A tryptophan sits on one strand of this target, a DUF7678 domain-containing protein from unclassified Lachnospiraceae, in a binding site otherwise rich in charged side chains. The binder is a 119-residue nanobody. Every structure and outcome here comes from a computational model and remains unverified by experiment.

Target sequence: MEECLEDARYGISQVKFMDNNWISGKVGNLRFQAKVYAEASEFGINSGNVSKLTVRQEYGPIAINYDRGWDVKPKNVEEEKIIDTILDFCSHAYDGIKDFM

Starting nanobody: QVKLQESGGGLVQPGESLTLSCAVSVRLLSIDTLGWYRQAPGKQREMVAAIKGNGKTNYLDSVKGRFTVSRDNTKNTVKLQMNSLKPEDTAIYYCNAEVRYKRGLEDYWGQGTQVTVSS

Folding the sequences together gives this model.
Amino acid sequence: MEECLEDARYGISQVKFMDNNWISGKVGNLRFQAKVYAEASEFGINSGNVSKLTVRQEYGPIAINYDRGWDVKPKNVEEEKIIDTILDFCSHAYDGIKDFM
Amino acid sequence: QVKLQESGGGLVQPGESLTLSCAVSVRLLSIDTLGWYRQAPGKQREMVAAIKGNGKTNYLDSVKGRFTVSRDNTKNTVKLQMNSLKPEDTAIYYCNAEVRYKRGLEDYWGQGTQVTVSS
């Protein structure tokens, strides 16, 4: 049982750290999968540490898709906020690992 | 399980060209992202080029205009054409496949091929 206490309305939940710098989780009712590094790179969204990101409804098609460049950009302010939430979470994803979590 | 095998490395003079090839054990269209990475002695491995399932490509800025990634879905091969090679391009080059399963994500790596550009 890998589920944590969920805040489906406004937060990140059901986070799973996987091999090869993959992270998956939920933001609200959406699912995301991301390639996340400790260091920023030119391949990352906004030159940050996320080089690949997919966001979708649980059983829906991919609504946002970045893979070392935008394939499907956010379409509105709400999607931009969702991406910002994910990026903010990912920017700190490895901080606890560095300092022991 | 996906197996990858690189070939085409070697020793060249600055300004010369090389073509790297990567044989892939599965259909390329079943792979989410195919990429070339390199690692020079004492440095971290870095991506130099990627080609996605939709055919779009992305490059490290320092190789743009000199390197071209391509794929041949019939032969299950990925290629990296490297032109105008510089001593700074000296590294072991690795082929990588990122595969998206329903709830899982996996990377597969080749063994690497050495590219040396004399200084």

Numbering runs sequentially along each chain and follows no antibody scheme. Each design makes one mutation in the nanobody and is compared with the incumbent, the best design so far.

What's the predicted binding verdict on Lys52 to Tyr? This CDR2 lysine forms a salt bridge with target Asp71, rests against Asp67 and hydrogen bonds to its backbone. Result: strongly unfavorable. The model finds no reliable pose, probably because a neutral ring cannot replace a positive charge between aspartates.

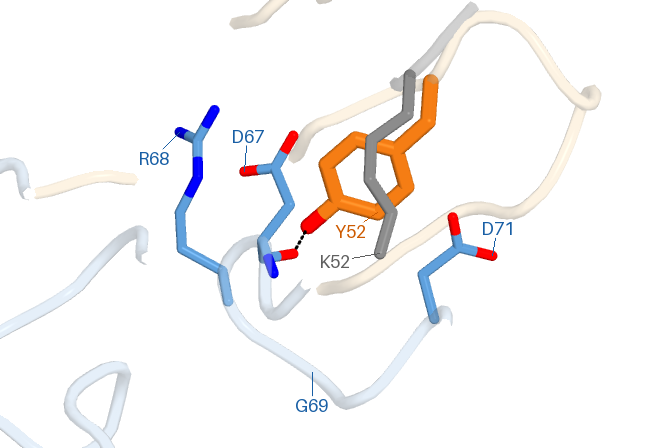
Lys52 to Tyr near target Asp67 and Asp71, with the old side chain gray, the new one orange and target residues blue. Dashes in these pictures mark polar contacts in a single prediction; the text goes by what most predictions agree on, which may be fewer bonds.

Could Asp107 to Tyr cost the binder some grip? In CDR3, Asp107 pairs with target Lys35, hydrogen bonds to Trp22 and lies against Asn20. Result: yes, the predicted grip loosens. The nanobody sits differently and the tyrosine finds no lasting partner, suggesting that the small acid helps set the pose.

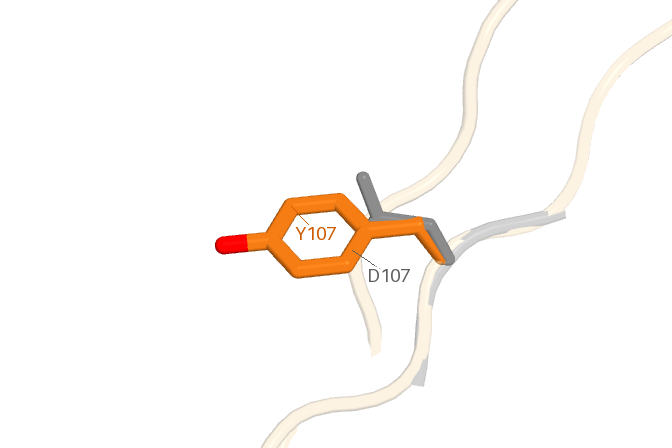
Asp107 to Tyr, with the old binder laid onto the new pose and no target residue near enough to draw.

What does Tyr59 to Phe do to predicted binding? This CDR2 tyrosine only grazes target Glu42 and Phe43. Result: nothing. Phenylalanine grazes the same residues, so the hydroxyl seems dispensable.

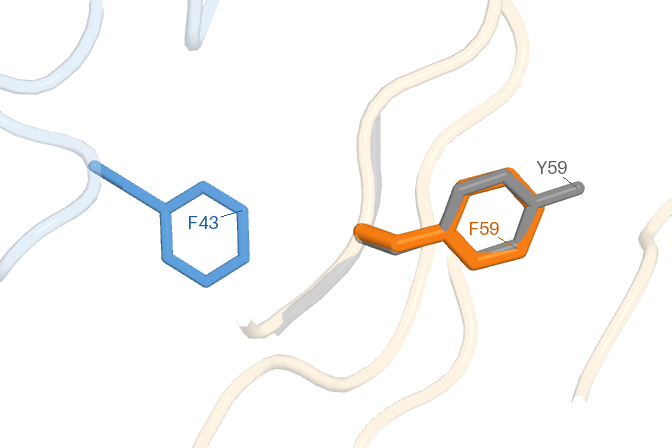
Tyr59 to Phe beside target Phe43.

How does the model judge Leu105 to Phe? The CDR3 leucine rests on target Trp22 and Gln33. Result: favorable, with stronger predicted binding. Phenylalanine keeps those contacts and reaches target Lys52, while the nanobody's Arg100 no longer sits near that like charge. Broader packing or reduced repulsion could explain the gain. This design becomes the incumbent.

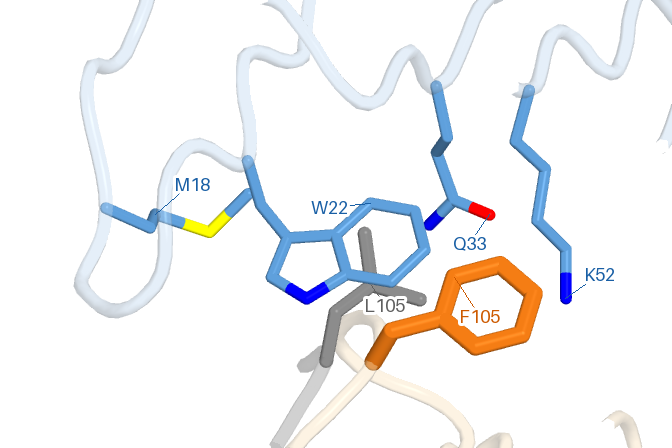
Leu105 to Phe among target Met18, Trp22, Gln33 and Lys52.

Might Arg100 to Tyr loosen the hold? In the incumbent, this CDR3 arginine merely brushes target Gln33, Thr54 and Ile62. Result: yes, the predicted hold weakens sharply. Tyrosine skims Gln33 and Arg56, and the nanobody's Phe105 picks up target Thr54. These small changes do not explain so large a loss.

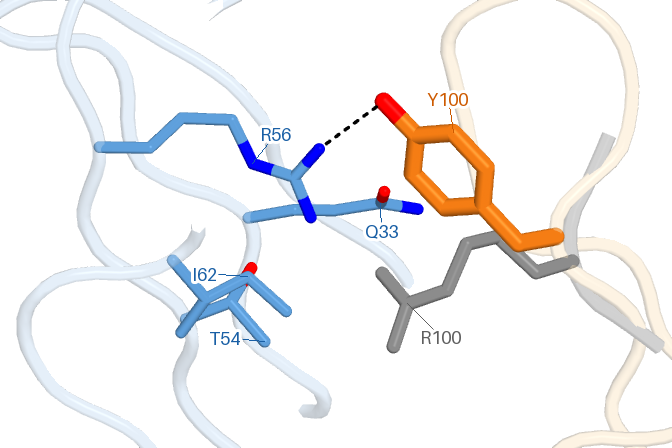
Arg100 to Tyr near target Gln33, Thr54, Arg56 and Ile62.

What is the expected consequence of Asp107 to Glu? The aspartate engages target Asn20, Trp22 and Lys35. Result: a steep decline in predicted binding. Glutamate keeps the Lys35 salt bridge and Asn20 packing, but loses the hydrogen bond to Trp22. The nanobody's Trp109 also loses its bond to Asn20, while its Arg100 bonds to target Thr54 and again approaches target Lys52. Length appears to matter here as well as charge.

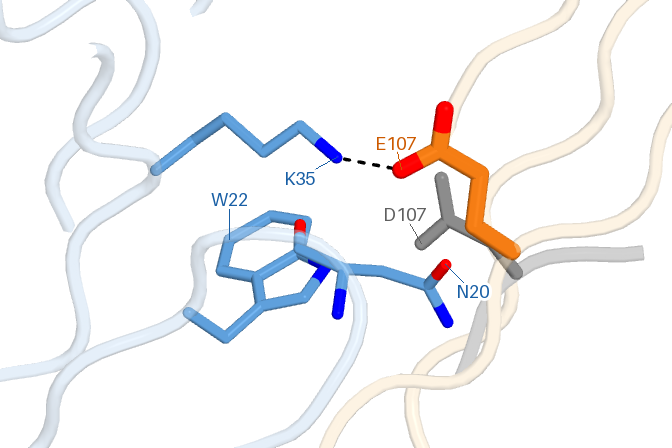
Asp107 to Glu with target Asn20, Trp22 and Lys35.

What's the verdict on Glu98 to Leu? This CDR3 glutamate lies against target Trp22 and forms salt bridges with target Lys35, Lys52 and Arg68, though the like-charged Asp67 is close by. Result: far weaker predicted binding, with no dependable pose. Leucine presumably leaves that positive cluster without its counter-charge.

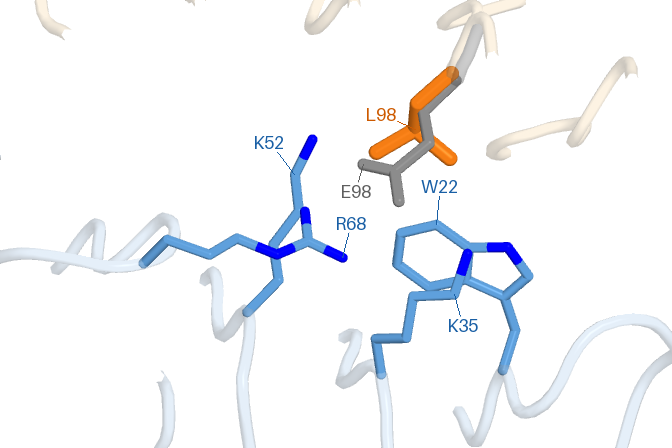
Glu98 to Leu, laid onto the earlier pose, with target Trp22, Lys35, Lys52 and Arg68.

Could Glu98 to Trp cost some grip? It puts a large aromatic where the acid meets target Trp22 and the basic cluster. Result: yes, a great deal in the model, which cannot place the nanobody with confidence. Extra surface apparently cannot make up for the missing charge.

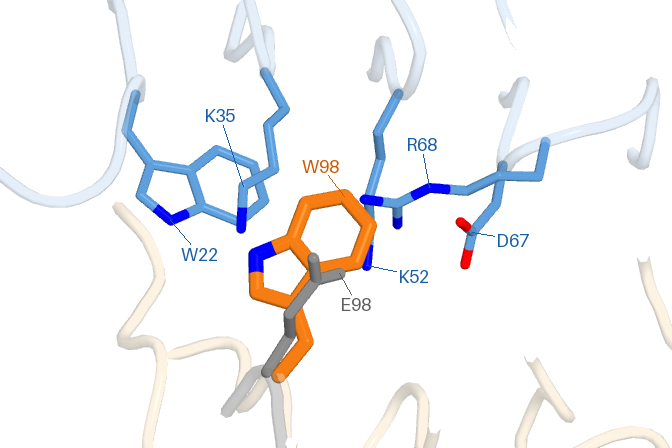
Glu98 to Trp, laid onto the earlier pose, with target Trp22, Lys35, Lys52, Asp67 and Arg68.

What does Phe105 to Ala change in predicted binding? The ring covers target Trp22, Gln33 and Lys52. Result: little. Alanine touches only Trp22, but the nanobody's Glu98 now packs against target Lys35, and its Gly104 backbone hydrogen bonds to Gln33. Those adjustments may compensate, so the ring is not essential. The incumbent keeps Phe105.

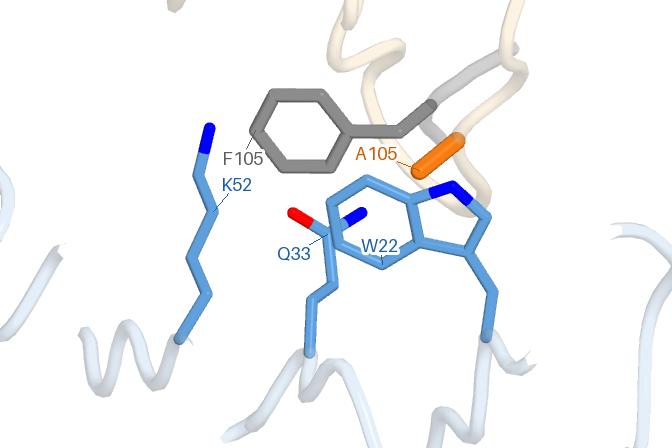
Phe105 to Ala with target Trp22, Gln33 and Lys52.

Where does the model come down on Arg103 to Gly? This CDR3 arginine makes only glancing contact with target Gln33. Result: indifferent, with no real change in predicted binding. Glycine just skims Met18, and the long side chain seems to contribute little.

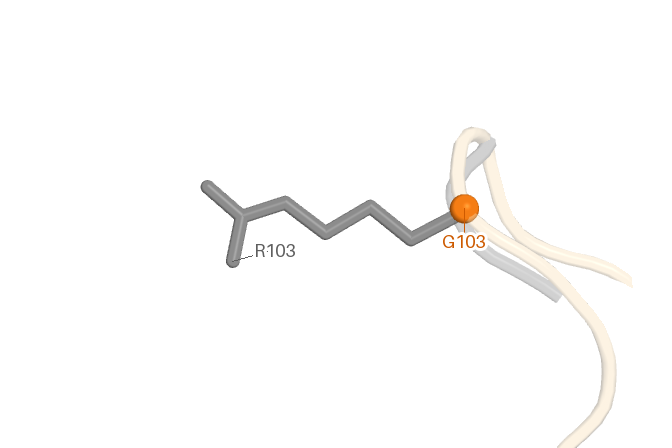
Arg103 to Gly, with no target residue near enough to draw.

Would Lys52 to Asp weaken the grip? It reverses the charge of the nanobody residue that meets target Asp67 and Asp71. Result: yes, the predicted grip falls drastically. No credible pose emerges, most likely because the new acid faces acids.

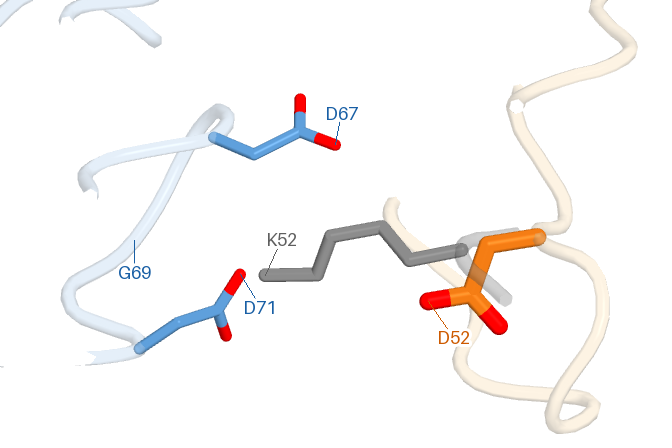
Lys52 to Asp near target Asp67, Gly69 and Asp71.

What follows from Tyr59 to Leu? The tyrosine sits at the fringe of target Glu42 and Phe43. Result: essentially no change in predicted binding. Leucine makes the same faint contacts, so the ring looks as optional as its hydroxyl.

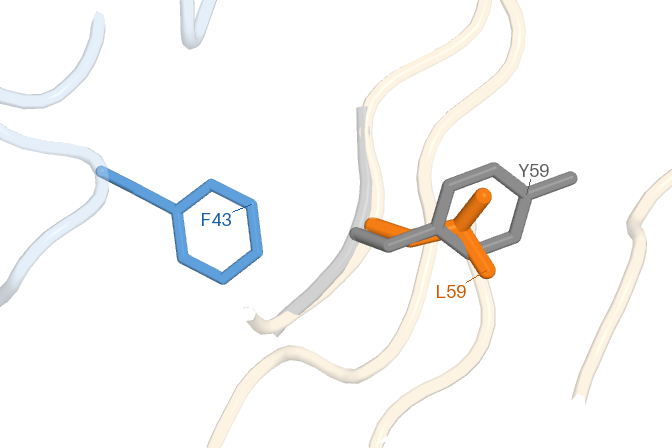
Tyr59 to Leu beside target Phe43.

What's the binding verdict on Lys56 to Tyr? This CDR2 lysine shares target Asp71 with the nanobody's Lys52, forming its own salt bridge. Result: unfavorable, with weaker predicted binding. Tyrosine hardly reaches Asp71, and the lost charge pair is the likely cost.

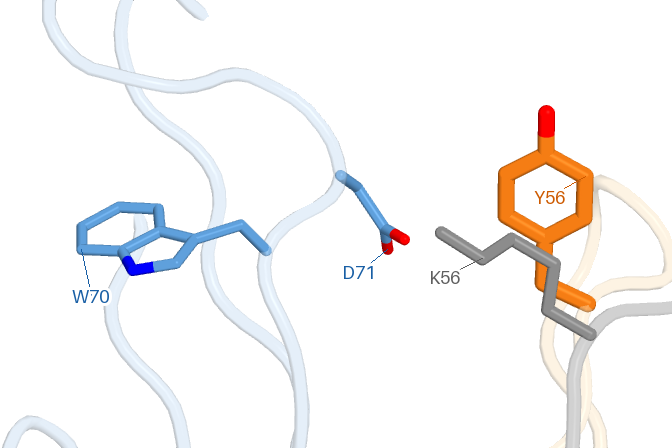
Lys56 to Tyr near target Trp70 and Asp71.

Could Thr33 to Ala cost the binder its hold? The CDR1 threonine hydrogen bonds to target Lys52 and Asp67. Result: yes, the predicted hold is far weaker, and the pose becomes uncertain. A hydroxyl can both donate and accept hydrogen bonds, which probably suits this spot between opposite charges. Alanine's methyl group can do neither.

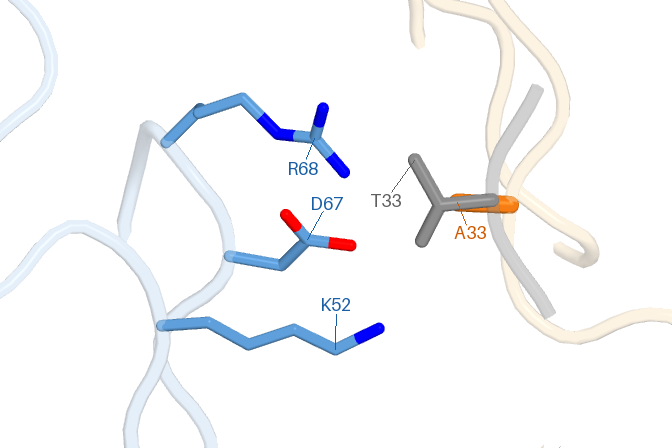
Thr33 to Ala with target Lys52, Asp67 and Arg68.

What does Glu98 to Val mean for predicted binding? A short, branched side chain replaces the partner of target Lys35, Lys52 and Arg68. Result: collapse. Again the model settles on no trustworthy pose. Hydrophobic residues of very different sizes all fare badly here, pointing to the charge as what counts.

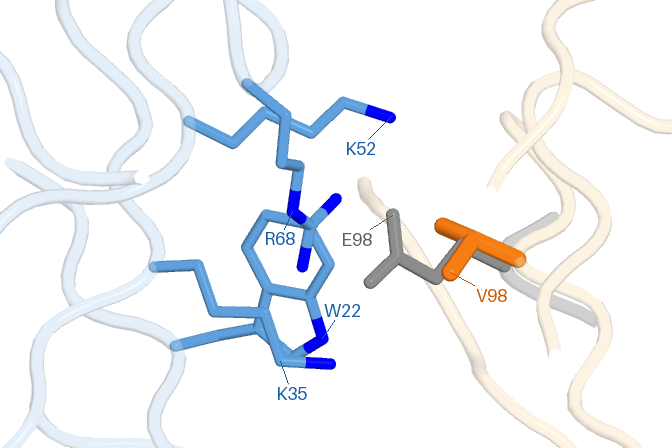
Glu98 to Val, laid onto the earlier pose, with target Trp22, Lys35, Lys52 and Arg68.

How is Asn58 to Gln judged? The CDR2 asparagine leans on target Arg68 and hydrogen bonds to its backbone. Result: favorable, with stronger predicted binding. Glutamine still leans on Arg68 but gives up the hydrogen bond, so the contacts offer no clear reason for the gain. The new incumbent carries both Gln58 and Phe105.

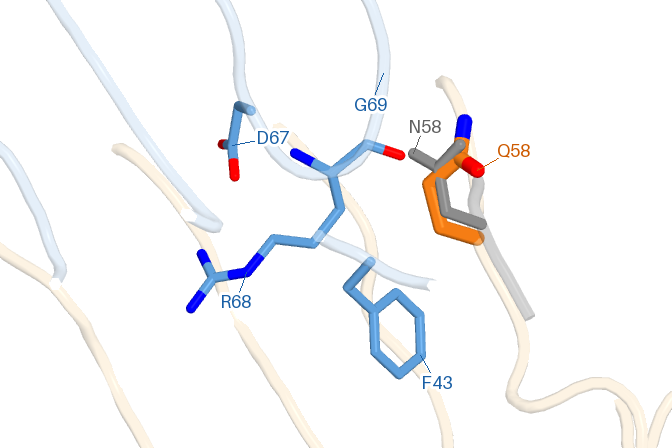
Asn58 to Gln near target Phe43, Asp67, Arg68 and Gly69.

Might Lys52 to Arg loosen the grip? The nanobody's lysine engages target Asp71 and the backbone of Asp67. Result: yes, the predicted grip slackens. Arginine keeps the salt bridge and backbone bond and adds a bond to the Gly69 backbone, but no longer packs against Asp71. Retaining the charge seems to soften the loss relative to tyrosine or aspartate, while the bulkier tip may fit less well.

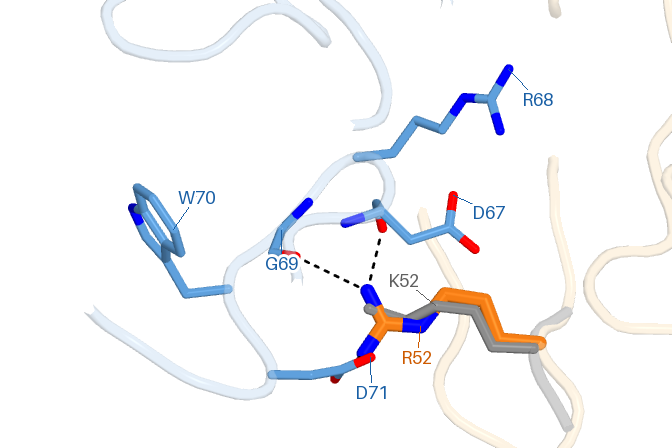
Lys52 to Arg beside the target stretch from Asp67 to Asp71.

What is the expected consequence of Phe105 to Leu? This restores the starting residue where the ring meets target Trp22, Gln33 and Lys52, now with Gln58 in the nanobody. Result: a severe decline in predicted binding, with no reliable pose. Leucine had a pose in the starting design and alanine was tolerated, so lost packing alone cannot explain it. The effect may depend on Gln58, or reflect uncertainty in the model.

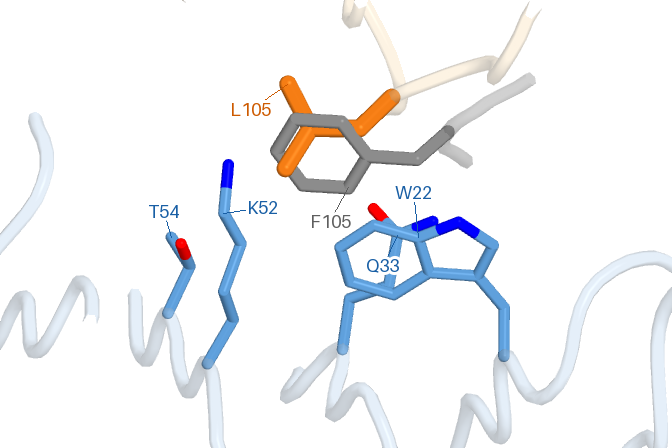
Phe105 to Leu with target Trp22, Gln33, Lys52 and Thr54.

What's the verdict on Gly104 to Ala? This CDR3 glycine lightly touches target Met18 and Gln33. Result: indifferent, with predicted binding about the same. Alanine keeps those light contacts, and the backbone of the nanobody's Arg103 gains a hydrogen bond to Gln33, to no evident benefit. Gly104 stays.

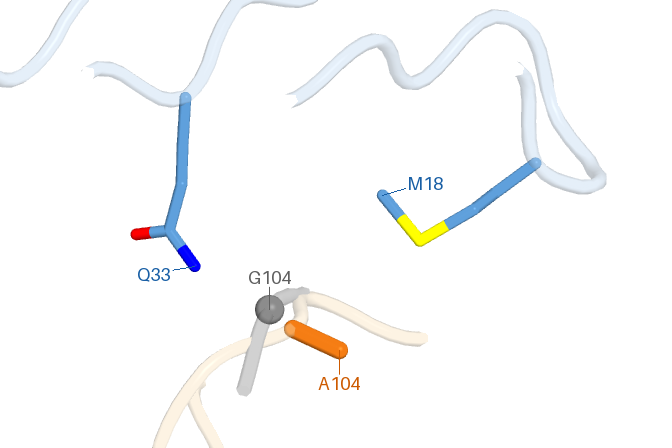
Gly104 to Ala near target Met18 and Gln33.

The best design overall combines Leu105 to Phe with Asn58 to Gln. It is predicted to bind far better than the starting nanobody, and its interface is modelled with confidence.

Final nanobody: QVKLQESGGGLVQPGESLTLSCAVSVRLLSIDTLGWYRQAPGKQREMVAAIKGNGKTQYLDSVKGRFTVSRDNTKNTVKLQMNSLKPEDTAIYYCNAEVRYKRGFEDYWGQGTQVTVSS

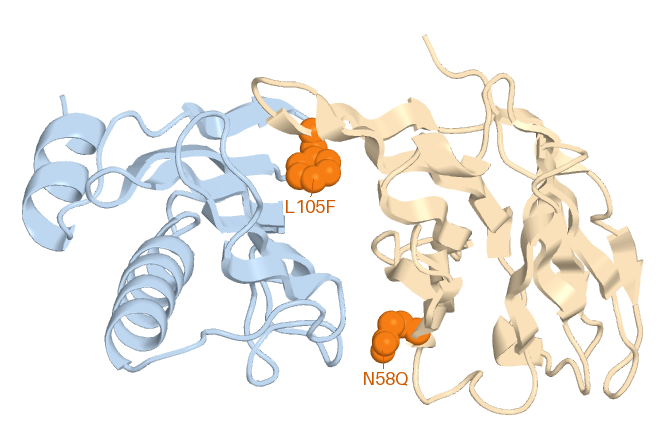
The final complex, with the target pale blue, the nanobody pale orange and the changed side chains as orange spheres.

So what does this target want? The predictions favor closely fitted charges. On the nanobody, that means glutamate at 98 for the target's Lys35, Lys52 and Arg68, and lysines at 52 and 56 for its Asp71. A short acid at 107 serves target Lys35 and Trp22, and the hydroxyl of the nanobody's Thr33 links target Lys52 and Asp67.

Around this core, the model prefers phenylalanine to leucine at 105, over target Trp22, although alanine did about as well before Gln58 arrived. It also prefers glutamine at 58, against target Arg68, and arginine to tyrosine at 100, both for unclear reasons. Nanobody positions 59, 103 and 104 tolerate the changes tried.

The predictions argue against replacing the core's charged or polar residues with hydrophobic ones, or pointing an acid at the target's aspartates. Even swaps that keep the charge, such as glutamate at 107 or arginine at 52, are expected to weaken binding.